Mutations at the interface between a nanobody and a DUF4326 domain-containing protein

A loop arginine, with a proline beside it, marked the site on a DUF4326 domain-containing protein against which a nanobody (VHH) was modelled. All structures and effects on binding described here were computed, and none was tested by experiment.

Target sequence: MNHPLVRNHKEEYDVYIGRPSRWGNPFSLKGMTRKESLACHKKWIDGLIEAPCGTKPPTRAEIRKALKGQRLGCYCRPKPCHGDYLAAIANEKRGLFA

Starting nanobody sequence: QLQLVESGGGLVQPGGSLRLSCAASGFTSDDPVDAWVRQPHGKGLEYIATISDKRGKTWYSDSVKGRFTISRDNAKNTLYLQMNSLKPEDTAMYYCARLEIYEGGEERDYKGQGTQVTVSS

Predicted complex (target, then binder):
């Protein structure tokens, strides 16, 4: 669940991933739980739902290009963070022969 | 009254430069996260630059990297965007945005009313 490249912003990090940034989770905790917010963020990244403010999600290509190998800074750690899904996408191993 | 006010927009020729300012007032955070976001007419919001800590760690979108520079003067509580080598596709309303984290972990998002940048011959 907790990806090792997702870090609290007080630690050393390379890319900030909270709001207001390209990588921020637009599903704030106002009116929903953290679990609900993270589920909505994942669906939004996957193109299944729209954000409340209408912002478009970063594409998987954008996520890989910008975030592969990068330490991601957030306010959430040690709590679960939308950065876990971003880091998983960015650092997923592609099939060697696929 | 917590307030973000953008200024410095205008009409400029391609290849020109502009410097946008965002005056922040009423905020108490000593380590805010700030961004410039733009919206071309009839299109969605685009995050173009973020400055995320006291040391000025920055991020830029590919569309502006190498041409725009975000900076912040914490003593003046003012965020800047230096825009060089402007192109017609940079035409948009430009907003500054800030995230504040309060005691208890409450997050509050702020955005100004915007300043228009028009790049045209």
């Amino acid at each position: 669940m907790n990806h090792p490249l997702v870090r609290n912003h007080k630690e050393e990090y390379d890319v900030y991933i909270g709001r207001p940034s390209r990588w921020g989770n637009p599903f704030s905790l106002k009116g929903m739980t953290r679990k609900e917010s993270l589920a909505c963020h994942k669906k939004w990244i996957d193109g299944l739902i729209e954000a409340p403010c209408g912002t478009k999600p970063p594409t998987r290509a954008e996520i890989r290009k910008a975030l592969k190998g990068q330490r991601l800074g957030c306010y959430c750690r040690p709590k679960p963070c939308h950065g876990d899904y971003l880091a998983a996408i960015a650092n997923e191993k592609r099939g060697l022969f696929a | 009254q917590l307030q973000l006010v953008e200024s410095g927009g205008g009409l400029v020729q391609p290849g020109g430069s502009l410097r946008l300012s965002c005056a922040a007032s009423g905020f108490t955070s000593d380590d805010p996260v700030d961004a410039w976001v733009r919206q071309p007419h009839g299109k969605g919001l685009e995050y173009i630059a973020t400055i995320s800590d006291k040391r000025g760690k920055t991020w830029y979108s590919d569309s502006v990297k190498g041409r725009f520079t975000i900076s912040r003067d914490n003593a003046k509580n003012t965020l800047y965007l230096q825009m060089n080598s402007l192109k017609p596709e940079d035409t948009a309303m430009y907003y500054c945005a800030r995230l504040e984290i309060y005691e208890g972990g409450e997050e509050r998002d702020y955005k100004g009313q915007g300043t228009q940048v028009t790049v045209s011959s």

Numbering ran sequentially along each chain, without an antibody scheme. In the starting model, target R19 formed salt bridges with binder E107 and D109, and target P20 lay against binder V33, A35, Y47 and A97. Binder S52, D53 and K57 hydrogen-bonded to target Y13. Each mutant was made from the running best, initially this design, and compared with it.

(1) Predicted binding strength for G105D was about level with the running best. Binder G105 had no stable contact with the target, whereas the aspartate formed a salt bridge with target K79. The cost of desolvating the charges may have offset their attraction. The mutation was not kept.

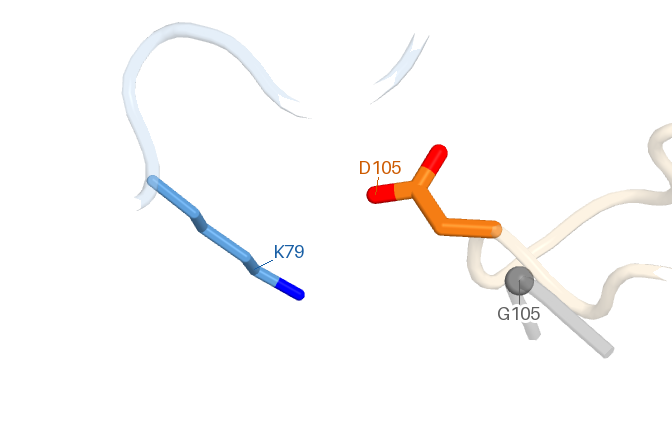
G105D near target K79, with the old residue in gray, the new side chain in orange and the target in blue. Here and below, any dashes link polar atoms that lie close in one sampled model; the description keeps to bonds found in a majority of the models.

(2) The computed effect of T50Q with D109Q on binding was a large reduction. Binder T50 had hydrogen-bonded to the target P20 backbone and touched S21, while binder D109 had paired with target R19. The mutant could not be placed reliably on the target and was discarded. Loss of the negative charge was a plausible cause, but this mutant did not separate the two mutations.

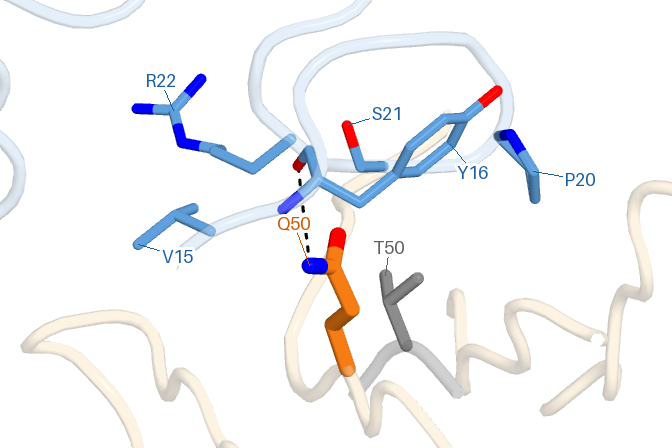
T50Q with target V15, Y16, P20, S21 and R22.

(3) For V33F with E107W, the prediction was a large loss in affinity. Binder V33 had rested against target Y16, P20 and Y75, and binder E107 had formed a salt bridge with target R19. No dependable binding pose emerged, so added bulk, lost charge or both could have been responsible. Neither mutation was retained.

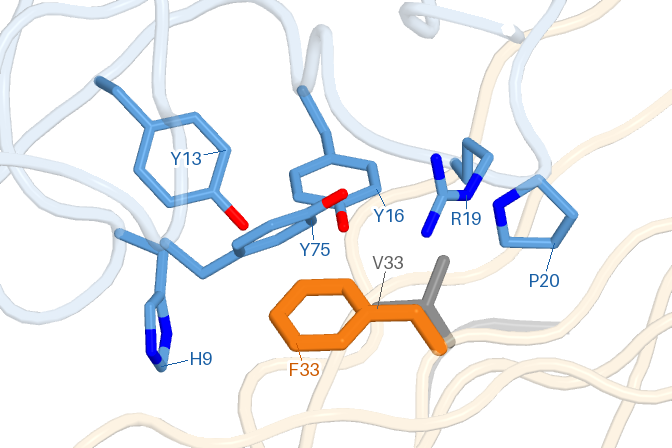
V33F among target H9, Y13, Y16, R19, P20 and Y75.

(4) The binder with I101Y was expected to bind about as avidly as the running best. Isoleucine and tyrosine both lay against target Y75, suggesting that either supplied enough nonpolar surface for this contact. Isoleucine was retained.

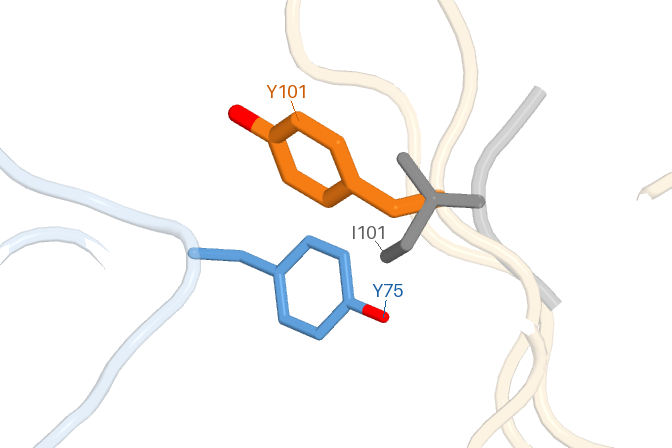
I101Y beside target Y75.

(5) Modelled binding strength for D109E was lower than for the running best. Glutamate preserved the salt bridge with target R19, but its packing shifted from R19 to P20. Elsewhere, binder R55 gained a hydrogen bond to the target H9 backbone. The extra methylene group may have spoiled the fit against the target arginine despite the conserved charge, and aspartate stayed.

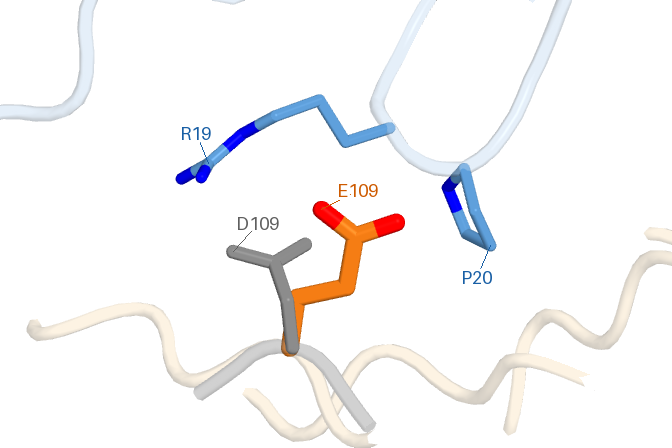
D109E with target R19 and P20.

(6) The predicted effect of D31T, judged against the running best, was roughly neutral. Both side chains only grazed target Y75. Binder K57 lost its hydrogen bond to the target Y13 backbone, and binder L99 its contact with target Y75, at no evident cost. The mutation was not carried forward.

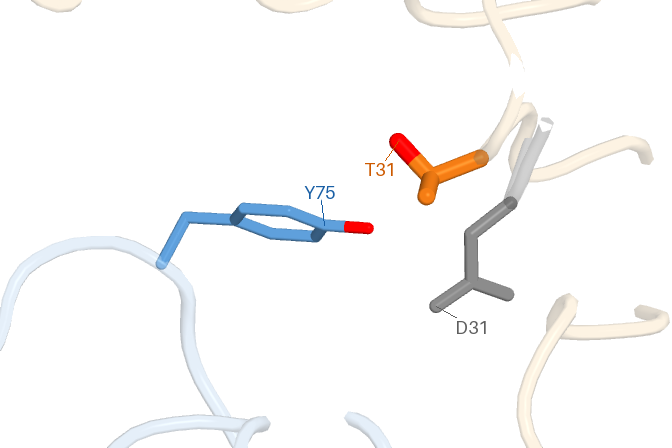
D31T near target Y75.

(7) For V33Y, the model pointed to a loss in affinity. The tyrosine kept contact with target Y16 and reached H9, forming a hydrogen bond, but gave up the valine's packing against P20 and Y75. Binder E107 gained a hydrogen bond and packing with target Y75, while binder T50 lost its hydrogen bond to the target P20 backbone. The larger ring may have unsettled the fit around the proline. Valine was kept.

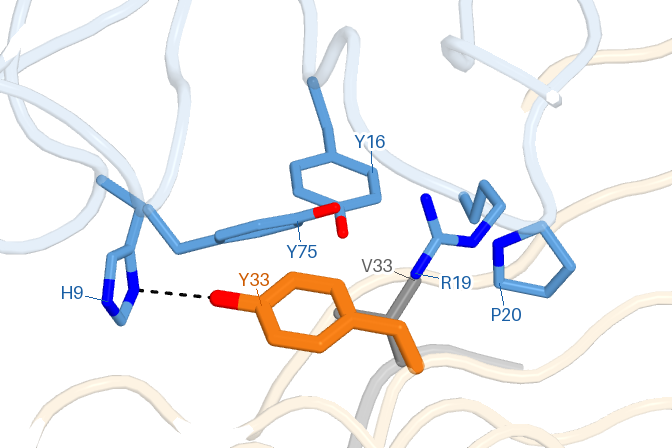
V33Y with target H9, Y16, R19, P20 and Y75.

(8) The binder with D109N was expected to bind far less avidly than the running best. Aspartate had both packed against and ion-paired with target R19, whereas the asparagine mutant had no reliable placement and was dropped. Because these side chains are nearly the same size, the result suggested that the negative charge itself mattered.

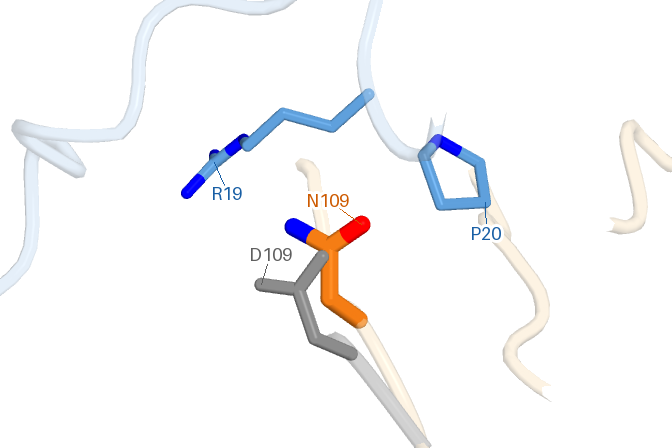
D109N beside target R19 and P20.

(9) Predicted binding strength for A35F was far lower than for the running best. The methyl group of binder A35 had sat against target P20, probably with too little room for a phenyl ring. No convincing complex was obtained to confirm this, and alanine remained.

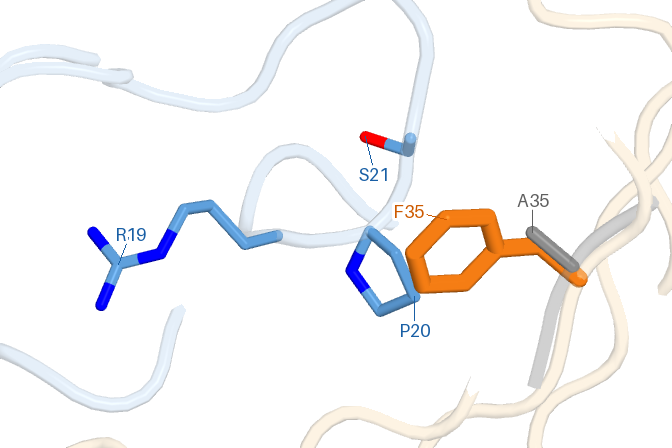
A35F superimposed on the earlier design's pose, with target R19, P20 and S21.

(10) The computed effect of W59I on binding was approximately neutral. Isoleucine preserved the tryptophan's contacts with target R22 and W23 and added Y16. Binder L45 gained packing with target C53 and a backbone hydrogen bond to target T55, while binder D109 ceased to pack against target R19. A smaller hydrophobic side chain thus appeared sufficient, although it was not adopted.

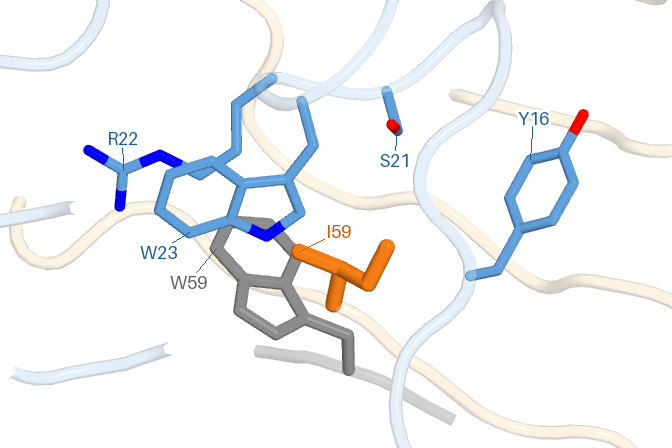
W59I with target Y16, S21, R22 and W23.

(11) For R98F with E107Y, a large loss in affinity was predicted. Binder R98 had only brushed target P20, whereas binder E107 had paired with target R19. The mutant gave no trustworthy pose and was set aside. Removing the salt bridge may have contributed, but an effect of R98F on the binder's own loop could not be excluded.

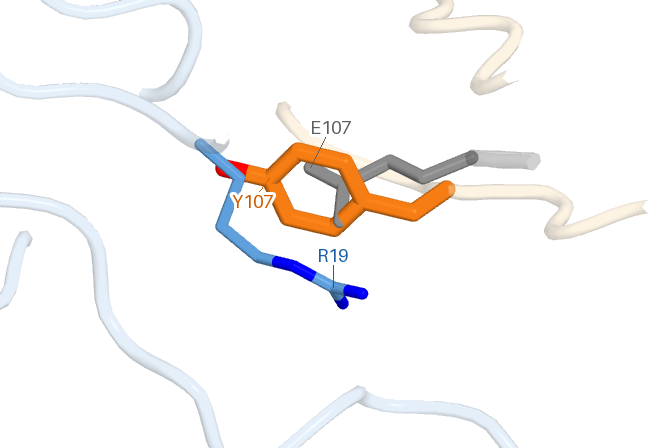
E107Y near target R19.

(12) The binder with S52R was expected to bind less avidly than the running best. Arginine kept the serine's hydrogen bond to target Y13 and added one to H9, and its packing moved from Y16 to H9. However, binder D53 lost its hydrogen bond to target Y13, and binder V33 its contact with target Y75. The long side chain may have displaced its neighbours, and serine was retained.

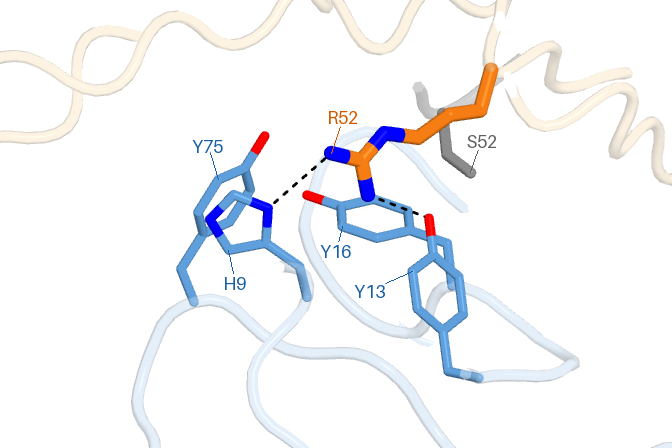
S52R among target H9, Y13, Y16 and Y75.

(13) Modelled binding strength for V33Y with D109E was far lower than for the running best. Binder Y33 again exchanged target P20 and Y75 for H9, and the hydrogen bond from binder T50 to target P20 disappeared. Binder E109 kept both packing and a salt bridge with target R19, while binder R55 and E107 gained hydrogen bonds to target H9 and Y75, respectively. Each mutation had been unfavourable alone, and their costs appeared to accumulate despite the added bonds. The pair was discarded.

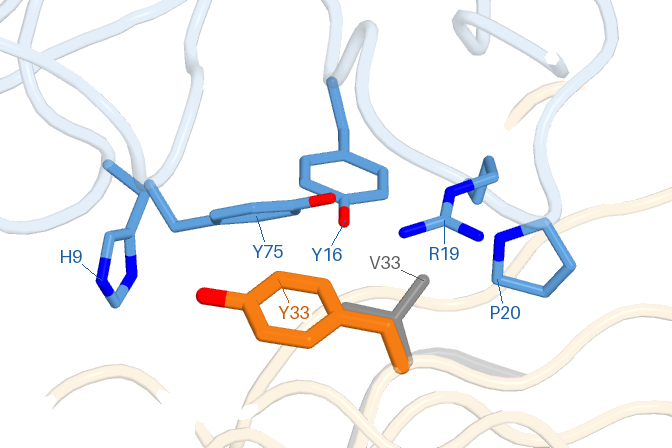
V33Y in the double mutant, with target H9, Y16, R19, P20 and Y75.

(14) The predicted effect of K57F on binding was a large reduction. Binder K57 had lain against target Y13 and hydrogen-bonded to its backbone, but the mutant could not be positioned with confidence and was not kept. Since D31T had lost the same bond without evident penalty, the rigid ring or the missing charge seemed a likelier cause than that bond alone.

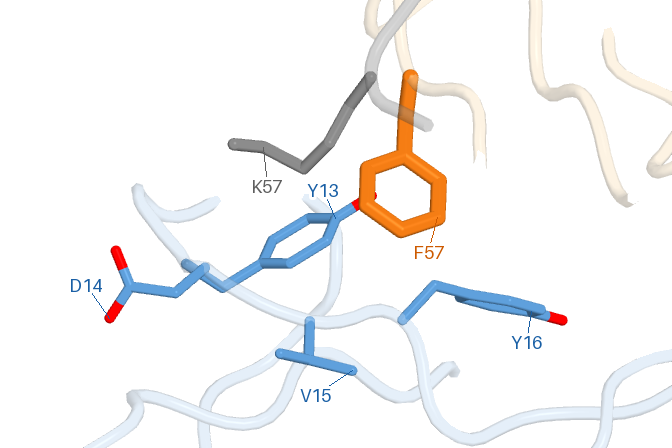
K57F with target Y13, D14, V15 and Y16.

(15) For D34Y with T50N, the prediction was a gain in affinity. Binder D34 had made marginal contact with target P20, and Y34 made no persistent contact with the target. Binder N50 only skimmed target P20 and S21, giving up the threonine's hydrogen bond and packing. The contacts did not explain the gain, and neither mutation could be credited alone. Both were carried forward in the new running best.

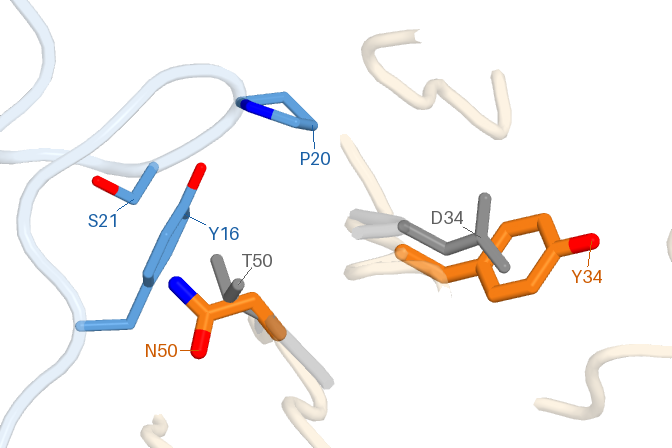
T50N and D34Y with target Y16, P20 and S21.

(16) The binder with R55W was expected to bind more avidly than the running best. In that design, binder R55 had formed a salt bridge with target E12. Tryptophan instead lay along target K10, E11, E12 and Y13, with hydrogen bonding to the backbone of H9 and E11. Binder D31 also gained packing and a hydrogen bond with target H9. Broad coverage of this loop by the indole probably outweighed the lost ion pair, and the mutation was kept.

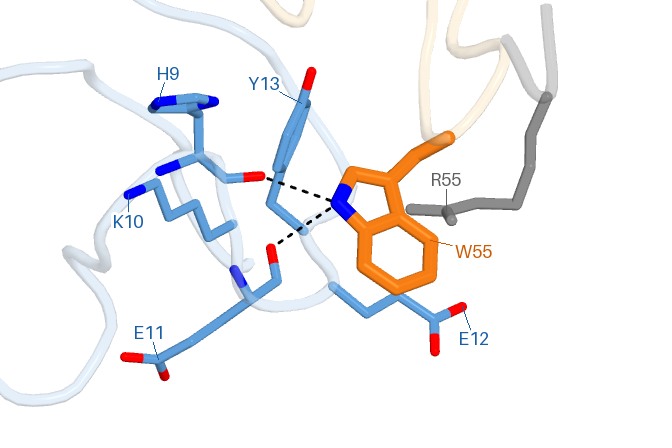
R55W with target H9, K10, E11, E12 and Y13.

The best design overall carried D34Y, T50N and R55W. It was predicted to bind far better than the starting nanobody, and its interface was modelled with confidence.

Final nanobody sequence: QLQLVESGGGLVQPGGSLRLSCAASGFTSDDPVYAWVRQPHGKGLEYIANISDKWGKTWYSDSVKGRFTISRDNAKNTLYLQMNSLKPEDTAMYYCARLEIYEGGEERDYKGQGTQVTVSS

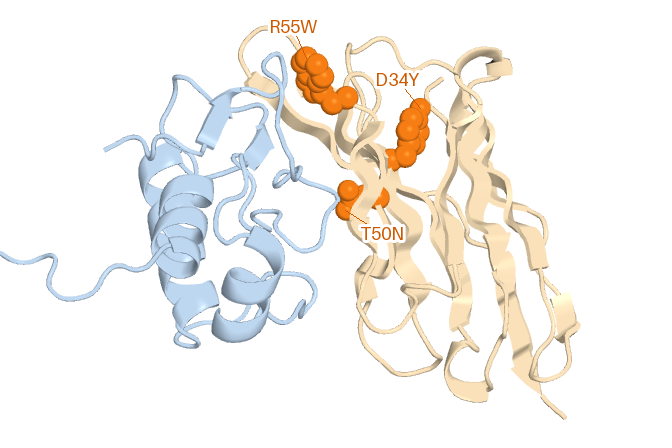
The whole final complex, with the target in pale blue, the binder in pale orange and the side chains that differ from the start as orange spheres.

Taken together, the predictions favoured acidic side chains facing target R19. Aspartate suited binder position 109, where both charge and length appeared to matter. Binder E107 also seemed worth preserving, although it was replaced only in double mutants. Around target P20, the models favoured the small nonpolar binder residues V33 and A35, alongside the unmutated Y47 and A97. Along the target loop from H9 to D14, they favoured a broad aromatic tryptophan at binder position 55, a small polar serine at 52 and lysine at 57. Binder Y34 and N50 were favoured as a pair, for reasons unresolved, while positions 31, 59, 101 and 105 each tolerated the substitution tried. The changes to avoid, by these predictions, were neutralising or lengthening binder D109, placing aromatic rings at 33, 35 or 57, and introducing arginine at 52, even where such a change brought new hydrogen bonds.